Engineer: The target is a bacterial AsnC family transcriptional regulator: MATAMVLVTADPGKDRKVAQELKKIKGIEGVCLVSGLYDVVATVRGGSAEDILGTVYDKIRALPGVRGSHTMFCLEV
The starting nanobody, numbered sequentially along its chain, is: QVQLQESGGGLVQAGGSLRLSCAASGSIFSDDTKGWYRQAPGKQREFVAISIDGLTYDAGSVKGRFTISRDNAKNTVYLQMNSLEPEDTAVYYCNVDLFLDDYWGQGTQVTVSA

The predicted pose of the binder on its target:
Amino acid sequence: MATAMVLVTADPGKDRKVAQELKKIKGIEGVCLVSGLYDVVATVRGGSAEDILGTVYDKIRALPGVRGSHTMFCLEV
Amino acid sequence: QVQLQESGGGLVQAGGSLRLSCAASGSIFSDDTKGWYRQAPGKQREFVAISIDGLTYDAGSVKGRFTISRDNAKNTVYLQMNSLEPEDTAVYYCNVDLFLDDYWGQGTQVTVSA
């Protein structure tokens, strides 16, 4: 089981829509609208790092209104 | 400031191979995510392959035919494209994901003739 925090930037005015759509994606466990340099943060789980990359690149970045993303794989302590 | 320069595109017959290169300057080398996208005429830009910290992921449409790799000493990312099909015809863009923003190259044309 692998976990990542995915930071998402959205097109102007699309942050809430992107956040709502992110909640529908399998493997996403938490979605927050955030202040600062990014717009949305999601916690993504998968069976492997490759599964997480599939979620990010096939699903998250494919959503209308997503401008970019940054993936941080978690090491649980 | 990150600058990306793609090379290696061109015209190739179906079944052929090409190797694309993307040289990056000014990037945060060890922290970045490098990838390839493509855009065919009249279509939206589509993900092709990504390399992050020793891991790779390929889009289903190119899985098994394209291989992304990187040379950290040259700050360069590559896309080896084998078994090319006419549907692979597109402008291919290099991408670097640096913490705050994505950076894109200007693109290199790949044309696959039947």

Analyst: All structures and binding outcomes here are computed predictions, not measurements.

Engineer: What does D97E+D102E do in the binder's CDR3?

Analyst: Originally, D97 rests against target H70 and D102 forms a salt bridge with target R61. The pair gives a predicted gain and becomes the baseline. E97 hydrogen-bonds to and lies against target Y57, and both glutamates pair with R61. E102 also hydrogen-bonds to target S69's backbone. Longer reach probably helps, though the changes aren't separated.

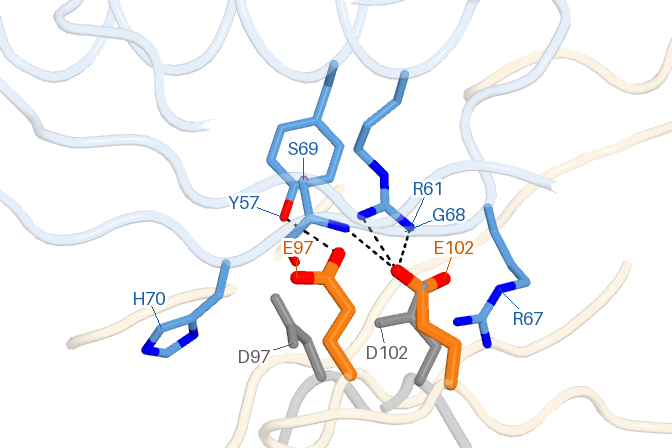
D97E+D102E near target Y57, R61, S69 and H70, with old side chains gray, new ones orange and target residues blue. Here and below, any dashes link polar atoms that lie close in one sampled model; a bond that most other predictions lack is treated as absent in the text.

Engineer: And Y57S, in CDR2?

Analyst: The binder's Y57 lies along the target helix at E50, L53, G54 and D58, hydrogen-bonding to D58. Predicted binding is far weaker with serine. No reliable pose emerges, suggesting that the ring anchors the binder.

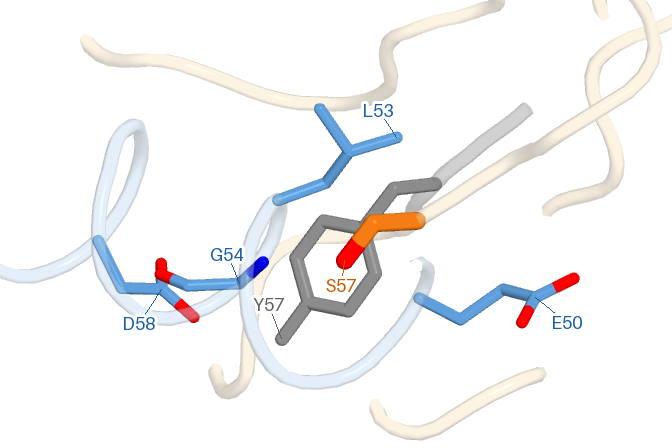
Y57S with target E50, L53, G54 and D58.

Engineer: What if Y57L replaces that same ring?

Analyst: That is a large predicted loss. Leucine touches only target L53, and binder L55 leaves target F73. It probably lacks the flat face and polar tip this helix suits.

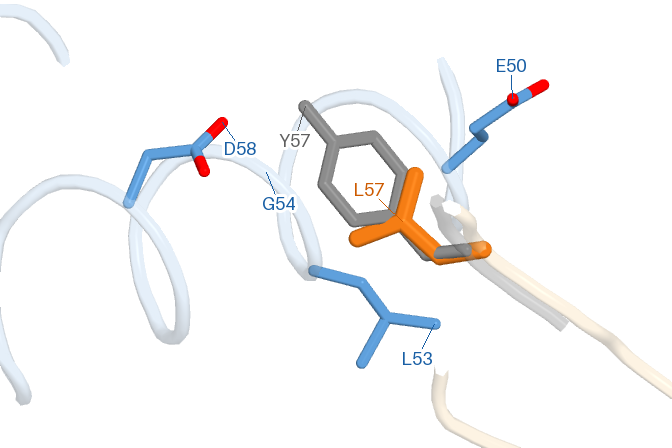
Y57L with target E50, L53, G54 and D58.

Engineer: Next door in the binder, D58Y?

Analyst: This aspartate has no consistent target contact. Predicted binding is stronger, so the baseline takes Y58. The tyrosine has no lasting contact either, leaving the gain unexplained.

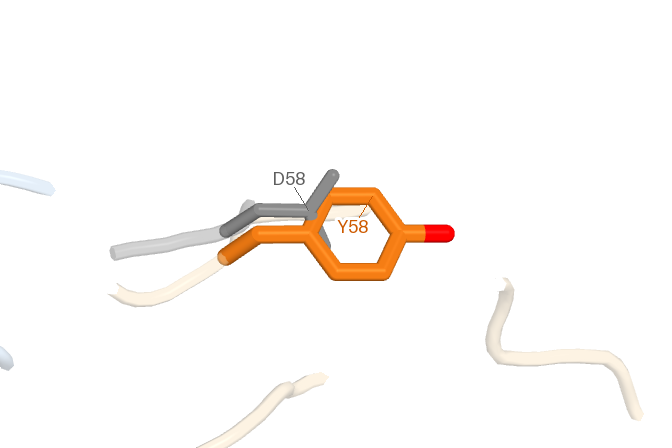
D58Y, with no target residue near enough to draw.

Engineer: How does I52F fare?

Analyst: I52, in CDR2, leans on target L53. Predicted binding is essentially unchanged, and I52 stays. Phenylalanine meets target F73 instead, apparently trading one hydrophobic contact for another.

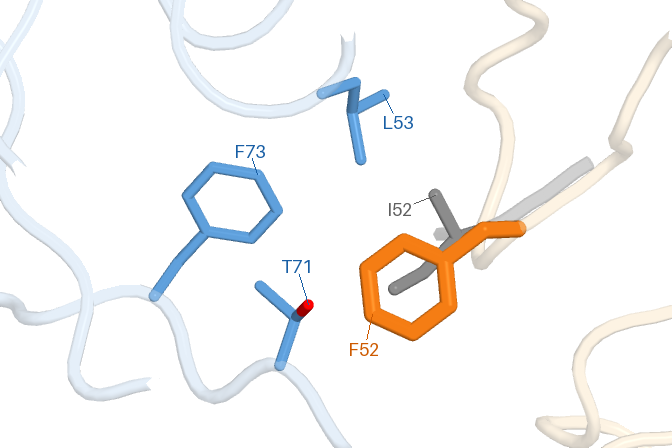
I52F with target L53, T71 and F73.

Engineer: What about L55F+Y57W?

Analyst: In CDR2, L55 touches target L53 and F73, while Y57 covers the helix. The result is a predicted loss. W57 keeps tyrosine's contacts, but F55 shifts to target A49 and E50, and binder K63 loses its salt bridge to E50. The added bulk may fit poorly, at either position.

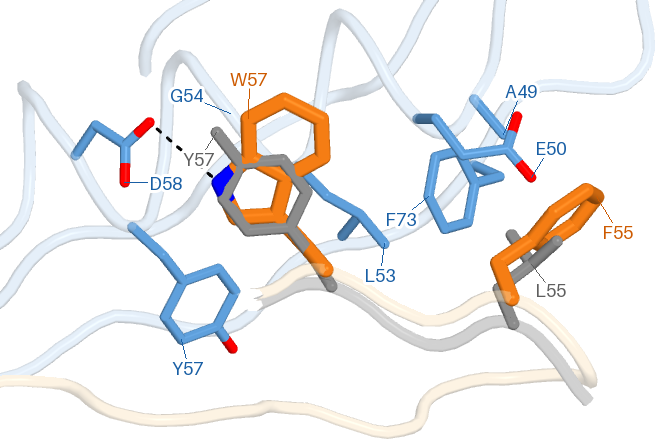
L55F+Y57W with target A49, E50, L53, D58 and F73.

Engineer: And Y57H+F99P?

Analyst: Besides the helix-binding tyrosine, this replaces CDR3's F99, which touches target H70 and hydrogen-bonds through its backbone to target Y38. Predicted binding holds about level, so the baseline stands. P99 keeps those contacts. H57 keeps most of tyrosine's, including the hydrogen bond, but target E50 loses both it and binder K63. The changes could be neutral or offset each other.

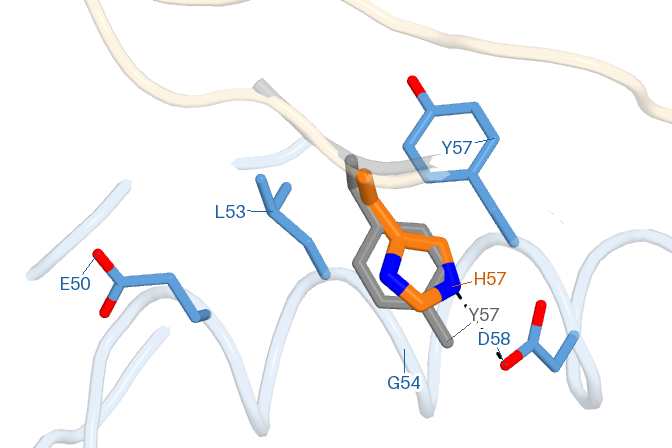
Y57H with target E50, L53, G54 and D58.

Engineer: What happens with L55W+E102Y?

Analyst: Binder L55 sits against target L53 and F73, and E102 engages target R61 and S69. A large predicted loss follows. W55 touches target A49 and F73. Y102 keeps the S69 backbone bond but cannot form the salt bridge, and binder E97 lets go of target Y57. Lost charge and extra bulk are both plausible causes.

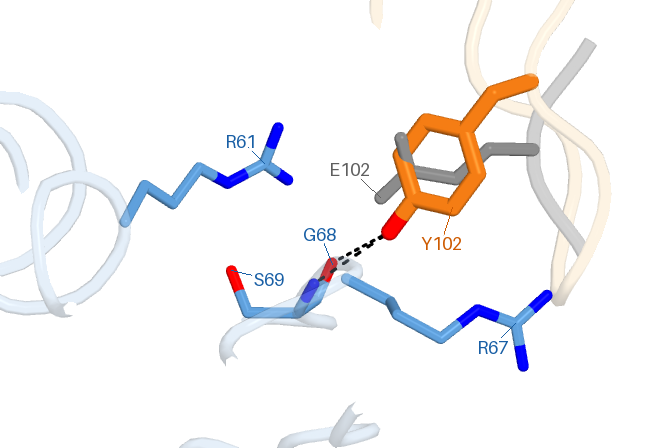
E102Y with target R61, R67, G68 and S69.

Engineer: How about I50F, in CDR2?

Analyst: I50 presses against target Y57. With phenylalanine, predicted binding is much weaker. The mutant has no dependable pose, perhaps because the ring won't fit that space.

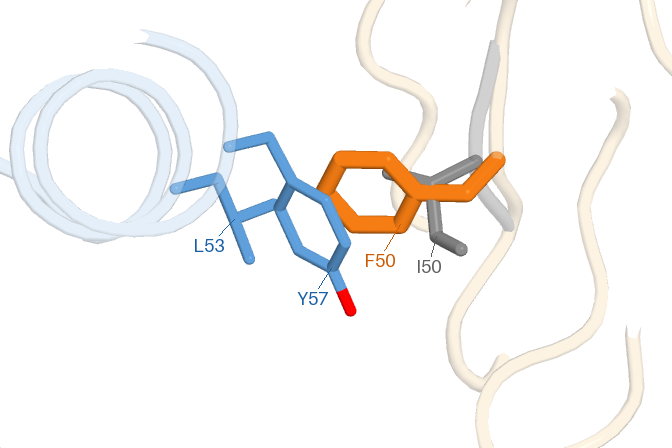
I50F overlaid on the baseline's pose, with target L53 and Y57.

Engineer: Back in CDR3, L100P?

Analyst: L100 touches L37 and Y38 in a target loop. Proline brings a predicted gain and joins the baseline. It touches only L37, so contacts don't explain this; it may stiffen CDR3 in a useful shape.

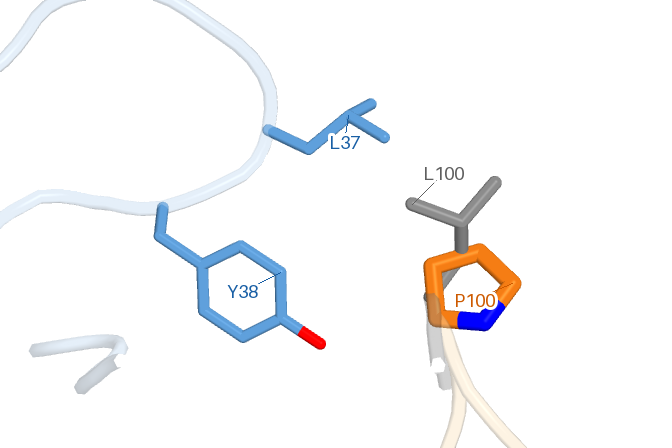
L100P with target L37 and Y38.

Engineer: What does I50K+E97W do?

Analyst: Both binder residues contact target Y57, and E97 also pairs with target R61. The predicted loss is large. The nanobody adopts a different pose, with K50 hydrogen-bonding to the backbone of target R61, L63 and V66, and W97 against target T9, R67 and G68. Removing both partners of Y57 probably undoes the original fit.

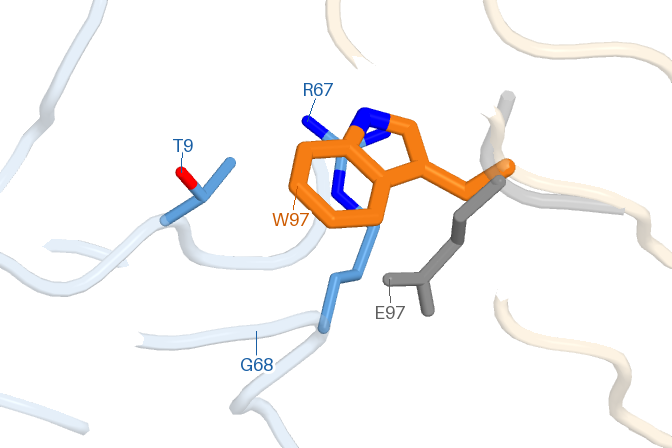
E97W with target T9, R67 and G68, the earlier binder overlaid on the new pose.

Engineer: And D53G+Y57H?

Analyst: In CDR2, D53 only grazes target F73, while Y57 spans the helix. Predicted binding weakens. G53 has no stable contact, and H57 again holds target L53, G54 and D58, while E50 loses it and binder K63. Glycine may loosen the loop, or histidine may carry a cost that P99 masked earlier.

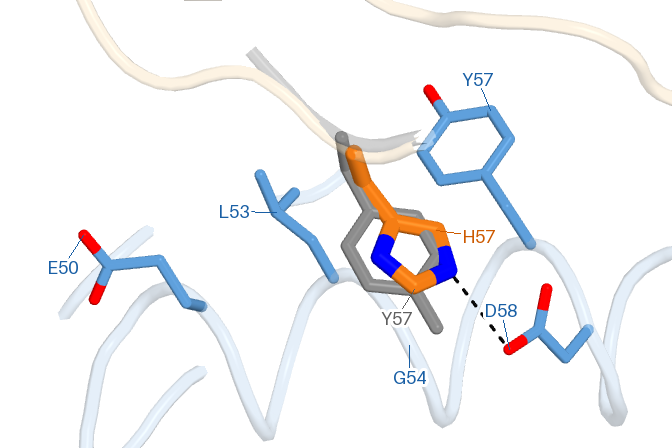
Y57H with target E50, L53, G54 and D58.

Engineer: What about Y57L+F99P?

Analyst: Binder Y57 lines the helix, and F99 now touches target Y38 and H70. Predicted binding falls sharply. L57 reaches target L53, G54 and Y57 without the hydrogen bond, P99 keeps only H70, and binder L55 leaves L53. New contacts, from binder F47 to target D58 and P100 to Y38, don't compensate. Leucine is the likely cause, given its earlier result alone.

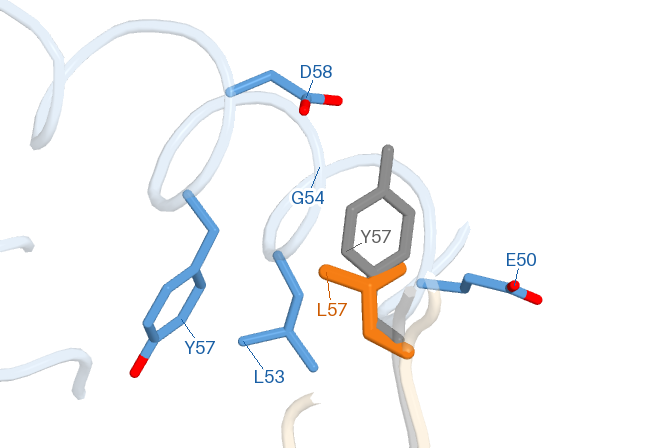
Y57L with target L53, G54, Y57 and D58.

Engineer: How does T33P+F99P compare?

Analyst: T33, in CDR1, just brushes target Y57, and F99 touches target Y38 and H70. This mutant shows a predicted gain and becomes the baseline. P33 has no persistent contact, P99 keeps H70, and P100 picks up Y38. Stiffer loops could be the reason, but neither proline is isolated.

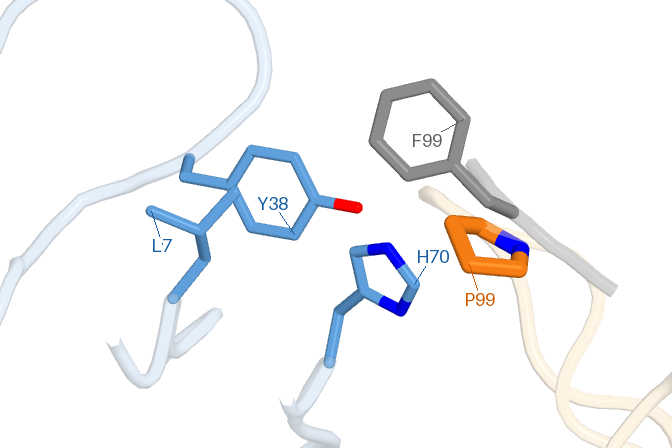
F99P with target L7, Y38 and H70.

Engineer: And I50S+E97D?

Analyst: Binder I50 and E97 flank target Y57, with E97 also bridging to R61. Predicted binding is far weaker. S50 still touches that tyrosine, and binder Y57 now does too, but D97 turns to hydrogen-bond with target H70. Binder I52 and L55 both leave target L53. The shorter side chains probably hold the helix less snugly.

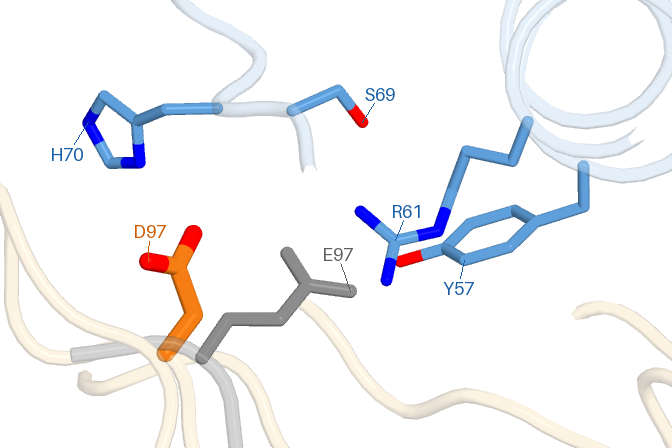
E97D with target Y57, R61, S69 and H70.

Engineer: What comes of I50G+P100A?

Analyst: Binder I50 meets target Y57, and P100 meets target L37 and Y38. It is a heavy predicted loss. A100 keeps L37 and makes a backbone hydrogen bond to Y38, but G50 hardly reaches target Y57. Binder I52 and Y57 move against that ring, E97 leaves it, and L55 leaves target L53. A cavity at position 50 and a looser CDR3 could both contribute.

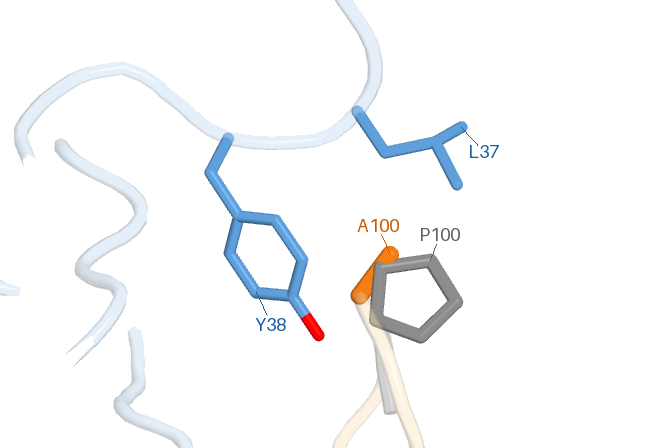
P100A with target L37 and Y38.

Engineer: What about E102D?

Analyst: Binder E102 pairs with target R61, touches G68 and hydrogen-bonds to S69's backbone. There is no appreciable predicted change, so E102 stays. Aspartate keeps only the salt bridge, suggesting that charge matters more than length here, and that D97E may have driven the first gain.

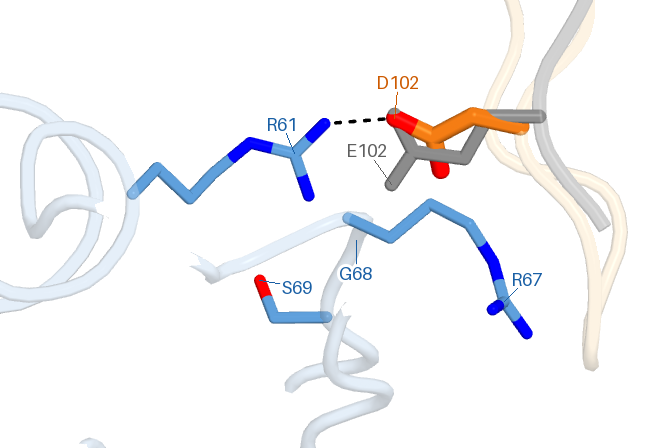
E102D with target R61, R67, G68 and S69.

Engineer: Which design comes out best?

Analyst: The one carrying T33P+D58Y+D97E+F99P+L100P+D102E, with a confidently modelled interface and far stronger predicted binding than the start: QVQLQESGGGLVQAGGSLRLSCAASGSIFSDDPKGWYRQAPGKQREFVAISIDGLTYYAGSVKGRFTISRDNAKNTVYLQMNSLEPEDTAVYYCNVELPPDEYWGQGTQVTVSA

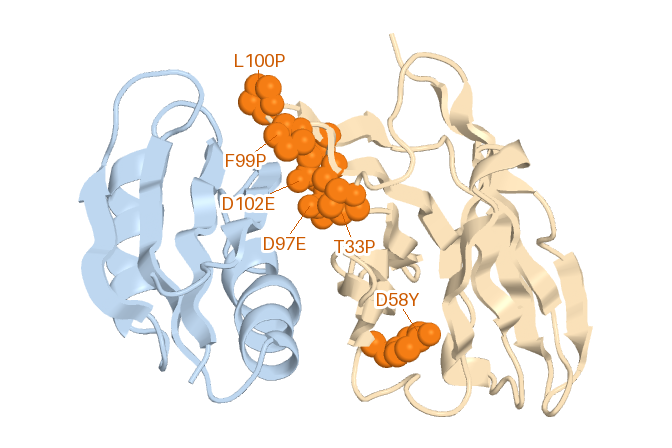
The final complex, target pale blue and binder pale orange, with changed side chains as orange spheres.

Engineer: So what does this target want from a binder?

Analyst: The predictions favor a close fit along its helix from E50 to R61. Binder position 57 does best with a ring that can hydrogen-bond to target D58, with tyrosine the safest choice. Binder I50 and framework F47 support target Y57, I52 and L55 give target L53 hydrophobic partners, and K63 pairs with target E50.

Around target R61, which also hydrogen-bonds to framework Y37, the predictions favor acids: glutamate at binder 97, and glutamate or aspartate at 102. Proline at binder 100 suits target L37 and Y38. Prolines at 33 and 99 are favored as a pair, and Y58 for reasons the contacts don't reveal.

The predictions argue against serine or leucine at binder 57 and phenylalanine at 50. On evidence from paired changes only, they also disfavor small or charged residues at 50, aromatics at 55, and removing either CDR3 acid.